Changing an antibody Fv against a DUF2116 family protein, step by step

The antibody Fv in this study covered a largely helical surface on its target, a DUF2116 family Zn-ribbon domain-containing protein. The patch was rich in arginine and lysine and extended onto neighbouring loops and strands. All structures and binding changes described here were predicted by computer, not measured in the lab.

Target sequence: MSTEERTCLECDTPLRGRMDQKFCSDQCRNSYHNRMNSDANKLMRNINNALRKNRRILAELNPDGKARVRRDVLARKGFNFNYYTNIYQTKSGTTYYFCYDQGYIISDEKYFTLVKKEEYID

Starting Fv: VH: EVQLVESGPALVKPTQTLTLTCSFSGFSLSTSLYQDSWIRQPPGKALEWLALILDNQGKIYITYSSSLKTRLTISKDTSKSQVVLTMTNMDPVDTATYYCARAVLFDDDDDGALALWGRGTLVTVSS VL: QPVLTQPPSASGTPGQRVTISCSGSSSKIAIPDLSWYQQVPGTAPKLLIYGGTKRPSGVPDRFSGSKSATSASLAISGLQSEDEADYYCAADSTVDDEAYVFGGGTKLTVL

Structure prediction before any mutation:
Amino acid sequence: MSTEERTCLECDTPLRGRMDQKFCSDQCRNSYHNRMNSDANKLMRNINNALRKNRRILAELNPDGKARVRRDVLARKGFNFNYYTNIYQTKSGTTYYFCYDQGYIISDEKYFTLVKKEEYID
Amino acid sequence: EVQLVESGPALVKPTQTLTLTCSFSGFSLSTSLYQDSWIRQPPGKALEWLALILDNQGKIYITYSSSLKTRLTISKDTSKSQVVLTMTNMDPVDTATYYCARAVLFDDDDDGALALWGRGTLVTVSS
Amino acid sequence: QPVLTQPPSASGTPGQRVTISCSGSSSKIAIPDLSWYQQVPGTAPKLLIYGGTKRPSGVPDRFSGSKSATSASLAISGLQSEDEADYYCAADSTVDDEAYVFGGGTKLTVL
């Protein structure tokens, strides 16, 4: 173990207790975790909002489960091309991108093919 | 508050090229996306959409009215907060009030509707 | 090619309900993105309805929109003299190269 002075993660007050002690008080421990949880929750909310918006846009443009849509239509609706939840690559090299249950294939530089995730998980 | 002002010549001769500038000023709520359009309206007639330009995550998307696309060029100068429309080979039938308009894309209200409009500028094409 | 058809005129008396229709010439109408604009003579258009049915802040609730697969309507209840204006529907095309199509406009007269 280090001979370095251990300090509270929240207030930097020197610690004198057990070596696994990270906070000088319950108040500091609660403040630290509340602050970290708030920042992490904001990041996750921002990403989830972008993914929900992407999903909504795909669903609106693809009510019937398969549609061919211009890339610029997605862009005009505010689609965020940087965010998806997962991808699936076929043996033939086709990449499917999914925002939850709504997906797309980049067909060419101008068009996307929109698809719905169905009971294929089985 | 965001304001839009169109500027350009009031009179253009047939065959000349029209250049219109839309200048944006003010502050808006934090949003990452703006979609800017040009629309015209001949006297006593309907609105006609001409072109739009959008910057979505660093990529520029441009769409022109299909009937006018060979005559139109739209560009954006972010350093000057301006959008410019150029229309070539003007004809008296192109006499109209020209508007710029902006769609502001919010999370749940982002359907591309033109929420902000300039006051318009009348362009007359005659010899 | 895509065409949004509106009646060229409509009229009503103060207090009445007036409906202005907007219909497409084909199945290419992008109804989810349909919007309505009011234009008082000599002024720029103003957004009244977006997404077919939603009102932006500052638009009175006597303005309402409805939609179906190929058509939409703007309703003005409790008609007032200040509602005398031109009204335009517009839609974003999802399959053509064009981004917007405006209807021909409806001139509303308040008698």

Residues are numbered sequentially along each chain, not by an antibody scheme, and binder residues are marked VH or VL. At the start, CDR-H2 lay against target Arg71, Asp72, Ala75, Arg76 and Asn80, while CDR-H3 reached target Lys53 and Arg56. VL contacted target Arg70, Arg76, Lys77 and Lys110. Each step changed the best design so far, called the reference, and was compared with it.

1. VH Ala103 to Glu was expected to weaken binding. The alanine, in CDR-H3, had made no steady contact with the target, and the variant could not be placed on the target with confidence. The contacts therefore did not explain the loss. The starting design remained the reference.

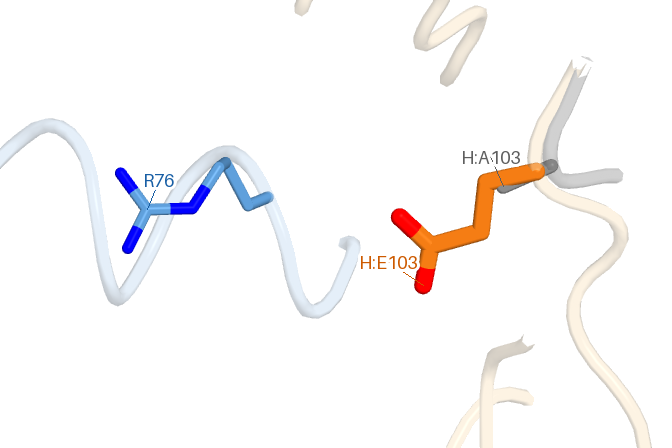
VH Ala103 to Glu near target Arg76, with the old side chain gray, the new one orange and the target residue blue. Here and below, any dashes link polar atoms that lie close in one sampled model; the discussion ignores those that don't recur across predictions.

2. With VH Asp107 to Ser and VL Asp92 to Trp, the Fv was predicted to associate less readily than the reference. VH Asp107 in CDR-H3 had only grazed target Asn49 and Arg56, whereas VL Asp92 in CDR-L3 had formed a salt bridge with target Arg76. Trading that charge pair for a bulky ring seemed the likelier cause, but the changes came together and gave no reliable structure. Both were dropped.

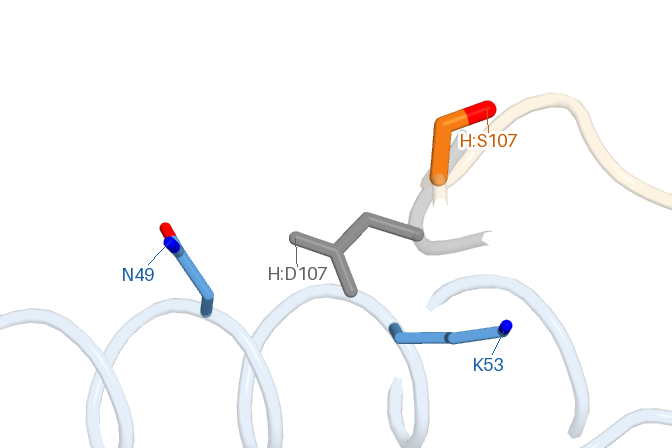
VH Asp107 to Ser, with target Asn49 and Lys53.

3. After VH Gln57 to Asn, the modelled grip on the target neither tightened nor loosened appreciably. The CDR-H2 glutamine had rested against target Asn80, and the shorter amide only brushed target Asn80 and Asn82. Elsewhere, CDR-H3 gained backbone hydrogen bonds to target Lys53 and a salt bridge with target Arg52, which may have compensated. The reference was unchanged.

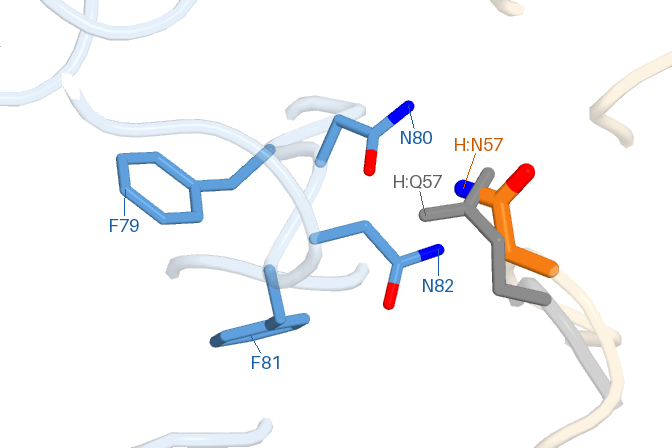
VH Gln57 to Asn, with target Phe79, Asn80, Phe81 and Asn82.

4. The computed effect of VH Tyr61 to Phe on binding was positive. The CDR-H2 tyrosine had packed against target Arg71, Asp72 and Ala75 and hydrogen-bonded to that arginine. Phenylalanine kept the packing and lost the bond. A hydroxyl must shed water to enter an interface, and this one may not have repaid that cost. The variant became the reference.

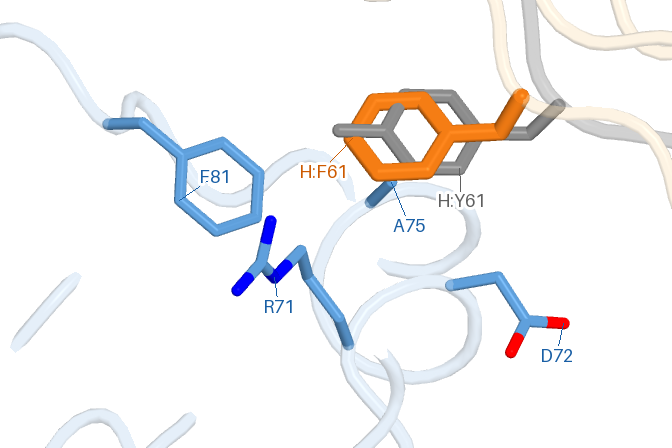
VH Tyr61 to Phe, with target Arg71, Asp72, Ala75 and Phe81.

5. The prediction for VH Leu33 to Val, VH Gln57 to Val and VH Asp109 to Lys together was much weaker binding. VH Leu33 in CDR-H1 had touched target Gly78, VH Gln57 had lain against target Asn80, and VH Asp109 in CDR-H3 had lacked a steady partner. No dependable complex emerged. The valines may have been too short to reach, or the lysine may have been repelled by the basic surface. None was kept.

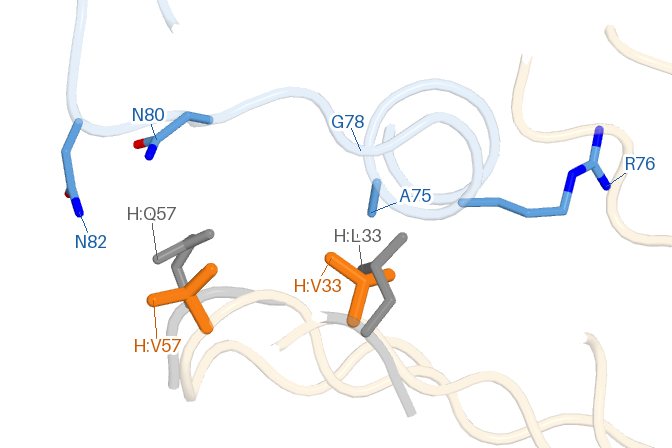
VH Leu33 to Val and VH Gln57 to Val, with target Ala75, Arg76, Gly78, Asn80 and Asn82.

6. VH Phe61 to Ala, when placed in the reference, shifted predicted binding very unfavorably. The ring had covered target Arg71, Asp72 and Ala75, and without it the position of the Fv became uncertain. Read alongside step 4, this suggested that the useful part of the side chain was its broad packing surface, which a methyl group could not supply. Phenylalanine stayed.

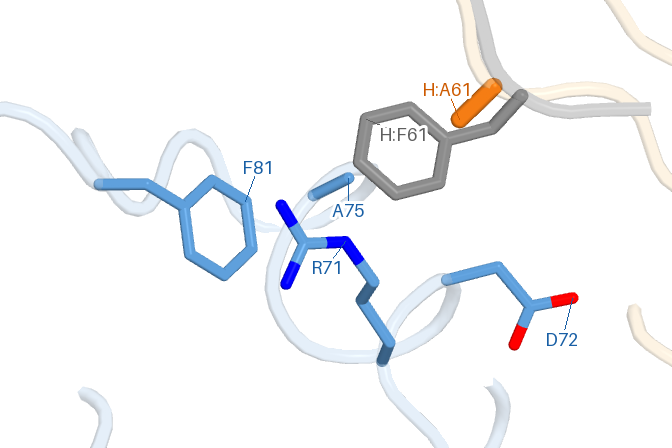
VH Phe61 to Ala, with target Arg71, Asp72, Ala75 and Phe81.

7. VH Asn56 to Met with VH Asp110 to Lys was expected to weaken binding greatly. VH Asn56 in CDR-H2 had hydrogen-bonded to the backbone of target Ala75 and Phe79. VH Asp110 in CDR-H3 had formed a salt bridge with target Arg56 and lain against target Ile57 and Lys77. The variant had no trustworthy structure, but losing the amide's bonds and reversing a paired charge were both plausible causes. The pair was discarded.

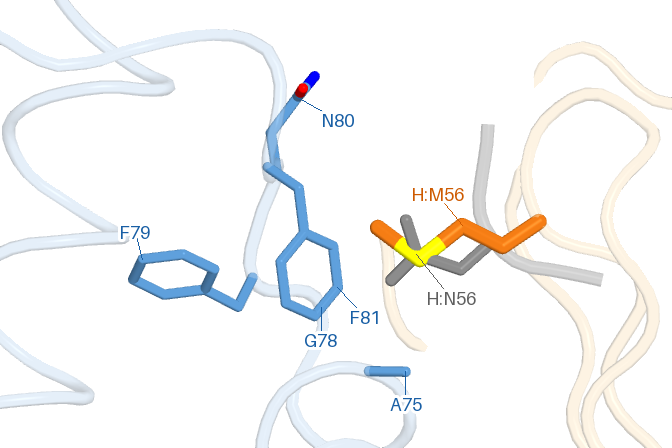
VH Asn56 to Met, with target Ala75, Gly78, Phe79, Asn80 and Phe81.

8. Carrying VH Leu52 to Ala and VH Asp110 to Tyr, the Fv was predicted to associate far less readily than the reference. VH Leu52 in CDR-H2 had pressed against target Arg76, and alanine offered much less surface for that job. Tyrosine could not replace the aspartate's salt bridge with target Arg56. Either loss could have mattered, and the new contacts could not be established. Neither change went forward.

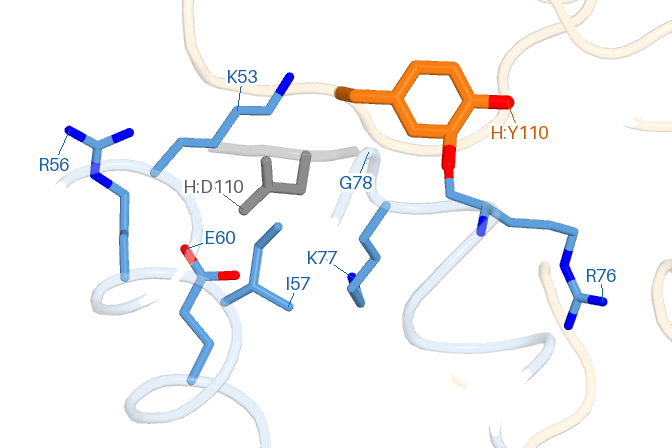
VH Asp110 to Tyr, with target residues including Lys53, Arg56, Ile57 and Lys77.

9. With VH Asp109 to Thr, the modelled grip stayed about the same. The aspartate had held no steady contact, and threonine only skimmed target Arg56. A negative charge at this CDR-H3 position thus appeared dispensable in this design. The reference kept its aspartate.

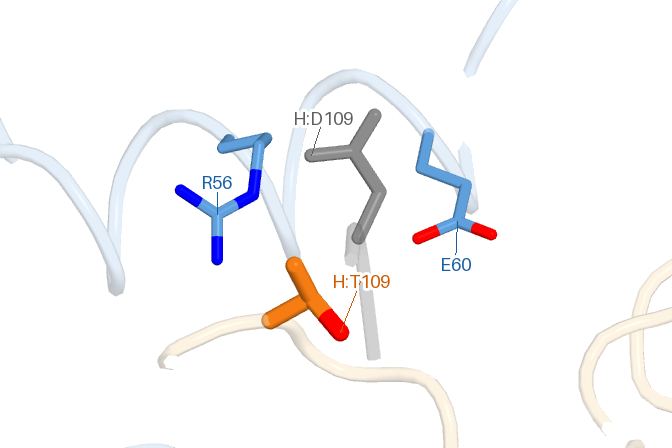
VH Asp109 to Thr, with target Arg56 and Glu60.

10. The computed effect of VH Asn56 to Met with VH Leu105 to Asp was strongly negative. VH Leu105 in CDR-H3 had packed against target Lys77, and VH Asn56 had bonded to the target backbone. The variant found no convincing placement and was set aside. Methionine had now appeared in two large losses, which cast suspicion on it, although it was accompanied by another change each time.

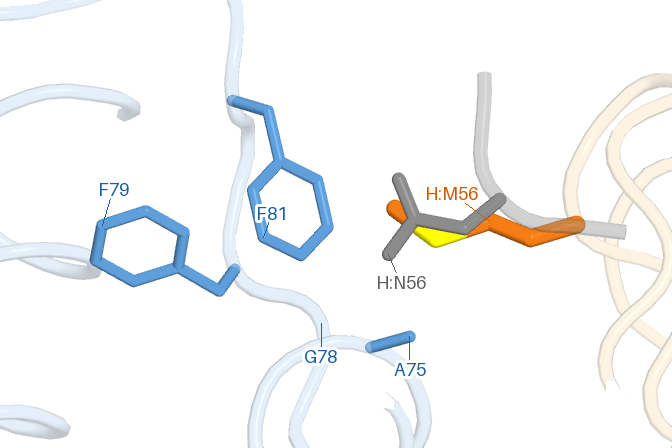
VH Asn56 to Met, with target Ala75, Gly78, Phe79 and Phe81.

11. The prediction for VH Gln57 to His, VL Ser93 to Gln and VL Glu98 to Gln was essentially unchanged binding. Histidine kept the packing against target Asn80 and added a hydrogen bond to it. In CDR-L3, the backbone hydrogen bond from VL position 93 moved from target Arg70 to target Arg76, and VL position 98 lost a faint contact with target Arg70. An added hydrogen bond thus did not guarantee a net gain, and the reference stood.

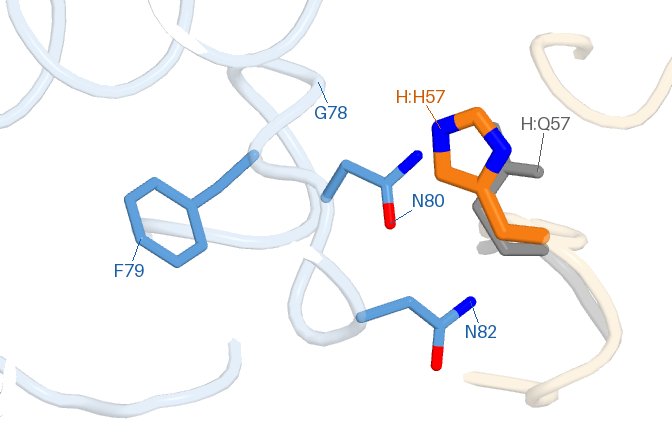
VH Gln57 to His, with target Gly78, Phe79, Asn80 and Asn82.

12. VL Asp92 to Glu and VL Ala99 to Gln, when placed in the reference, shifted predicted binding sharply for the worse. The aspartate had paired with target Arg76, and the alanine had lightly touched target Arg70 and Arg76. Charge was preserved while both side chains grew, so crowding around these arginines was a reasonable inference, though no reliable structure could confirm it. Both changes were dropped.

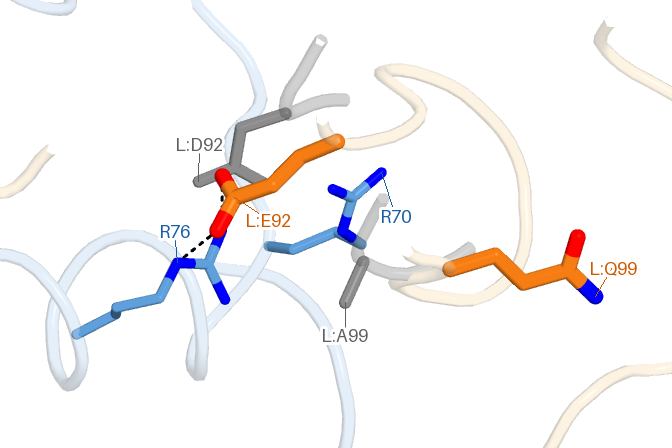
VL Asp92 to Glu and VL Ala99 to Gln, with target Arg70 and Arg76.

13. VL Asp33 to Tyr with VL Ser93 to Asp was expected to improve binding greatly. In CDR-L1, the aspartate's salt bridge with target Lys77 gave way to tyrosine packing across target Glu60, Leu61 and Lys77. VL position 93 kept its backbone hydrogen bond to target Arg70. The backbones of VH Asp108, VH Asp111 and VH Gly112 also gained hydrogen bonds to target Arg56, Lys77 and Arg76, respectively. A ring may have suited this mix of charges and nonpolar surface better than a small acid did, though this step alone could not assign the credit. Both changes entered the reference.

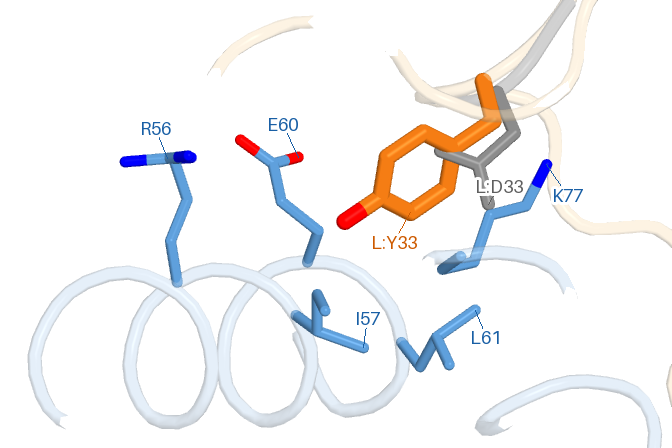
VL Asp33 to Tyr, with target Arg56, Ile57, Glu60, Leu61 and Lys77.

14. After VH Gly112 to Tyr, the modelled grip loosened. This CDR-H3 position exchanged its backbone hydrogen bond to target Arg76 for packing against target Arg76 and Lys77. Other contacts appeared, including a salt bridge from VH Asp110 to target Arg56, but target Lys77 lost its hydrogen bond from VH Asp111 and a salt bridge with VL Asp92. In these surroundings, making room for the ring apparently cost more than it returned. The reference was unchanged.

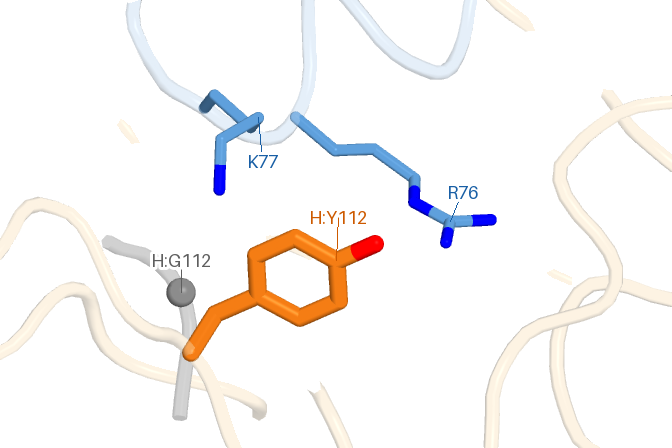
VH Gly112 to Tyr, with target Arg76 and Lys77.

15. The computed effect of VL Tyr100 to Arg on binding was negative. The CDR-L3 tyrosine had lain against target Arg76, whereas arginine brought a positive charge close to target Lys77. The hydrogen bond from VH Gly112 to target Arg76 also disappeared. Lost packing and repulsion probably outweighed new CDR-H3 contacts with target Arg52 and Lys53. Tyrosine was retained.

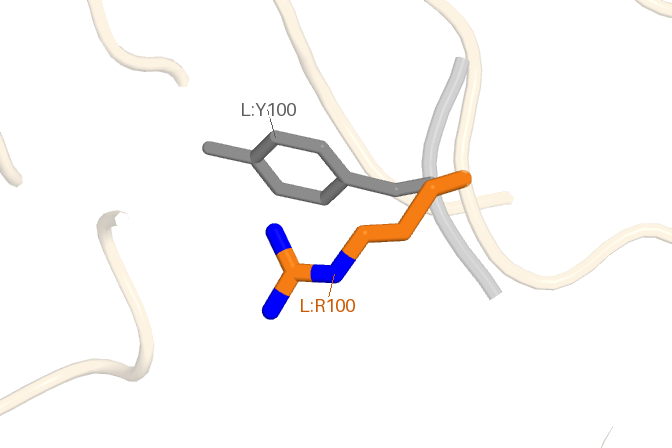
VL Tyr100 to Arg, with no target residue near enough to be drawn.

16. The prediction for VL Tyr33 to Asp was much weaker binding. Aspartate recovered its salt bridge with target Lys77, but it gave up the ring's packing and sat near the like charge of target Glu60. The backbone hydrogen bonds from VH Asp111 and VH Gly112 vanished too. Because VL Asp93 stayed in place, this reversal isolated the tyrosine and pointed to it as the main source of the gain in step 13. VL Tyr33 remained.

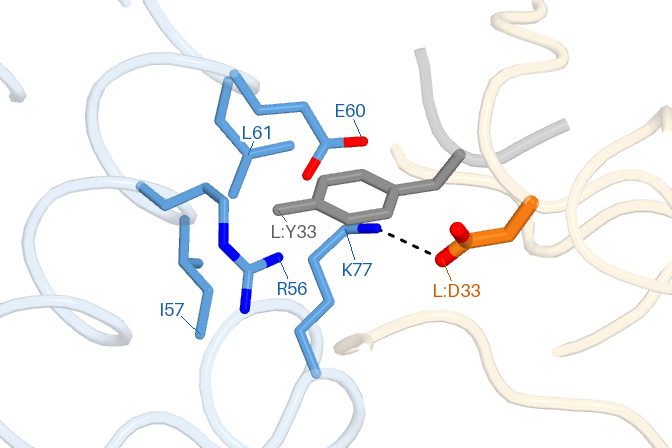
VL Tyr33 to Asp, with target Arg56, Ile57, Glu60, Leu61 and Lys77.

17. VH Asn56 to Tyr, VH Ala103 to Glu and VH Gly112 to Tyr, when placed in the reference, shifted predicted binding favorably. VH Tyr56 kept the asparagine's packing against target Ala75 and Phe81, extended it to target Gly78 and Phe79, and hydrogen-bonded to the backbone of those last two residues. VH Glu103 formed a salt bridge with target Arg76, where alanine had made no steady contact. VH Tyr112 lay against target Arg76 and Lys77. VH Gln57 also gained hydrogen bonds to target Asn80 and Phe81, while some hydrogen bonds from CDR-H1 and CDR-H3 were lost. VH Glu103 and VH Tyr112 had each been unfavorable alone in earlier steps, so either their effects depended on their surroundings or VH Tyr56 outweighed them. All three were carried forward.

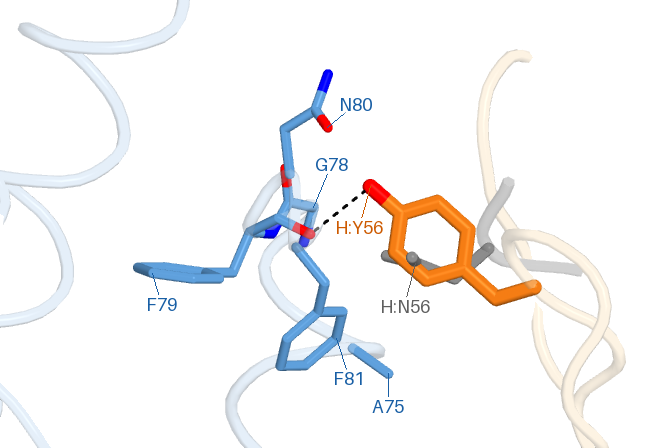
VH Asn56 to Tyr, with target Ala75, Gly78, Phe79, Asn80 and Phe81.

The design from step 17 was the best overall. It was predicted to bind far better than the starting Fv, and its interface was modelled with confidence. Its new residues were VH Tyr56, VH Phe61, VH Glu103, VH Tyr112, VL Tyr33 and VL Asp93.

Final Fv: VH: EVQLVESGPALVKPTQTLTLTCSFSGFSLSTSLYQDSWIRQPPGKALEWLALILDYQGKIFITYSSSLKTRLTISKDTSKSQVVLTMTNMDPVDTATYYCAREVLFDDDDDYALALWGRGTLVTVSS VL: QPVLTQPPSASGTPGQRVTISCSGSSSKIAIPYLSWYQQVPGTAPKLLIYGGTKRPSGVPDRFSGSKSATSASLAISGLQSEDEADYYCAADDTVDDEAYVFGGGTKLTVL

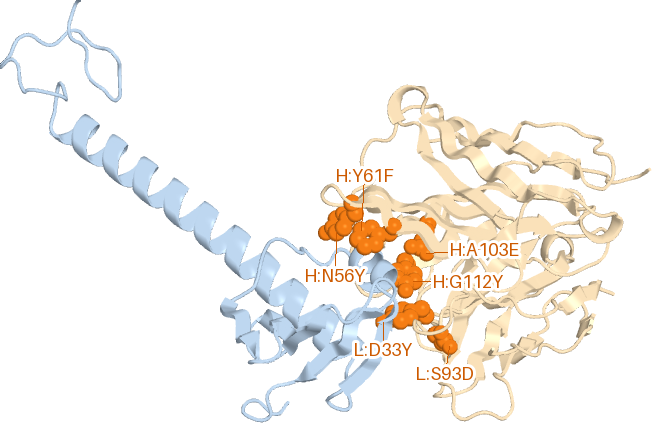
The whole final complex, with the target pale blue, the binder pale orange and the side chains that differ from the start as orange spheres.

Taken together, the predictions favored a binder that surrounded target Arg76 with both acids and packing surface. In the final design, VL Asp92 and VH Glu103 paired with its charge, while VH Leu33, VH Gln35, VH Leu52, VH Leu54 and VH Tyr112 lay against it.

The clearest preferences were for aromatic side chains nearby: tyrosine at VL 33 against target Leu61 and Lys77, and phenylalanine at VH 61 against target Arg71, Asp72 and Ala75. Tyrosine was also preferred to arginine at VL 100. At VH 56, the favored designs had a side chain that could both pack and hydrogen-bond to the target backbone around Phe79, although that evidence came only from combined changes. VH 57 and VH 109 accepted some polar replacements with little effect.

The predictions disfavored removing those rings or placing a positive charge beside target Lys77. They also went against combinations that put lysine into the acidic CDR-H3, replaced contacting leucines or enlarged VL Asp92. Adding negative charge was not enough by itself on this basic surface, and at VL 33 broad packing was predicted to serve far better than a salt bridge.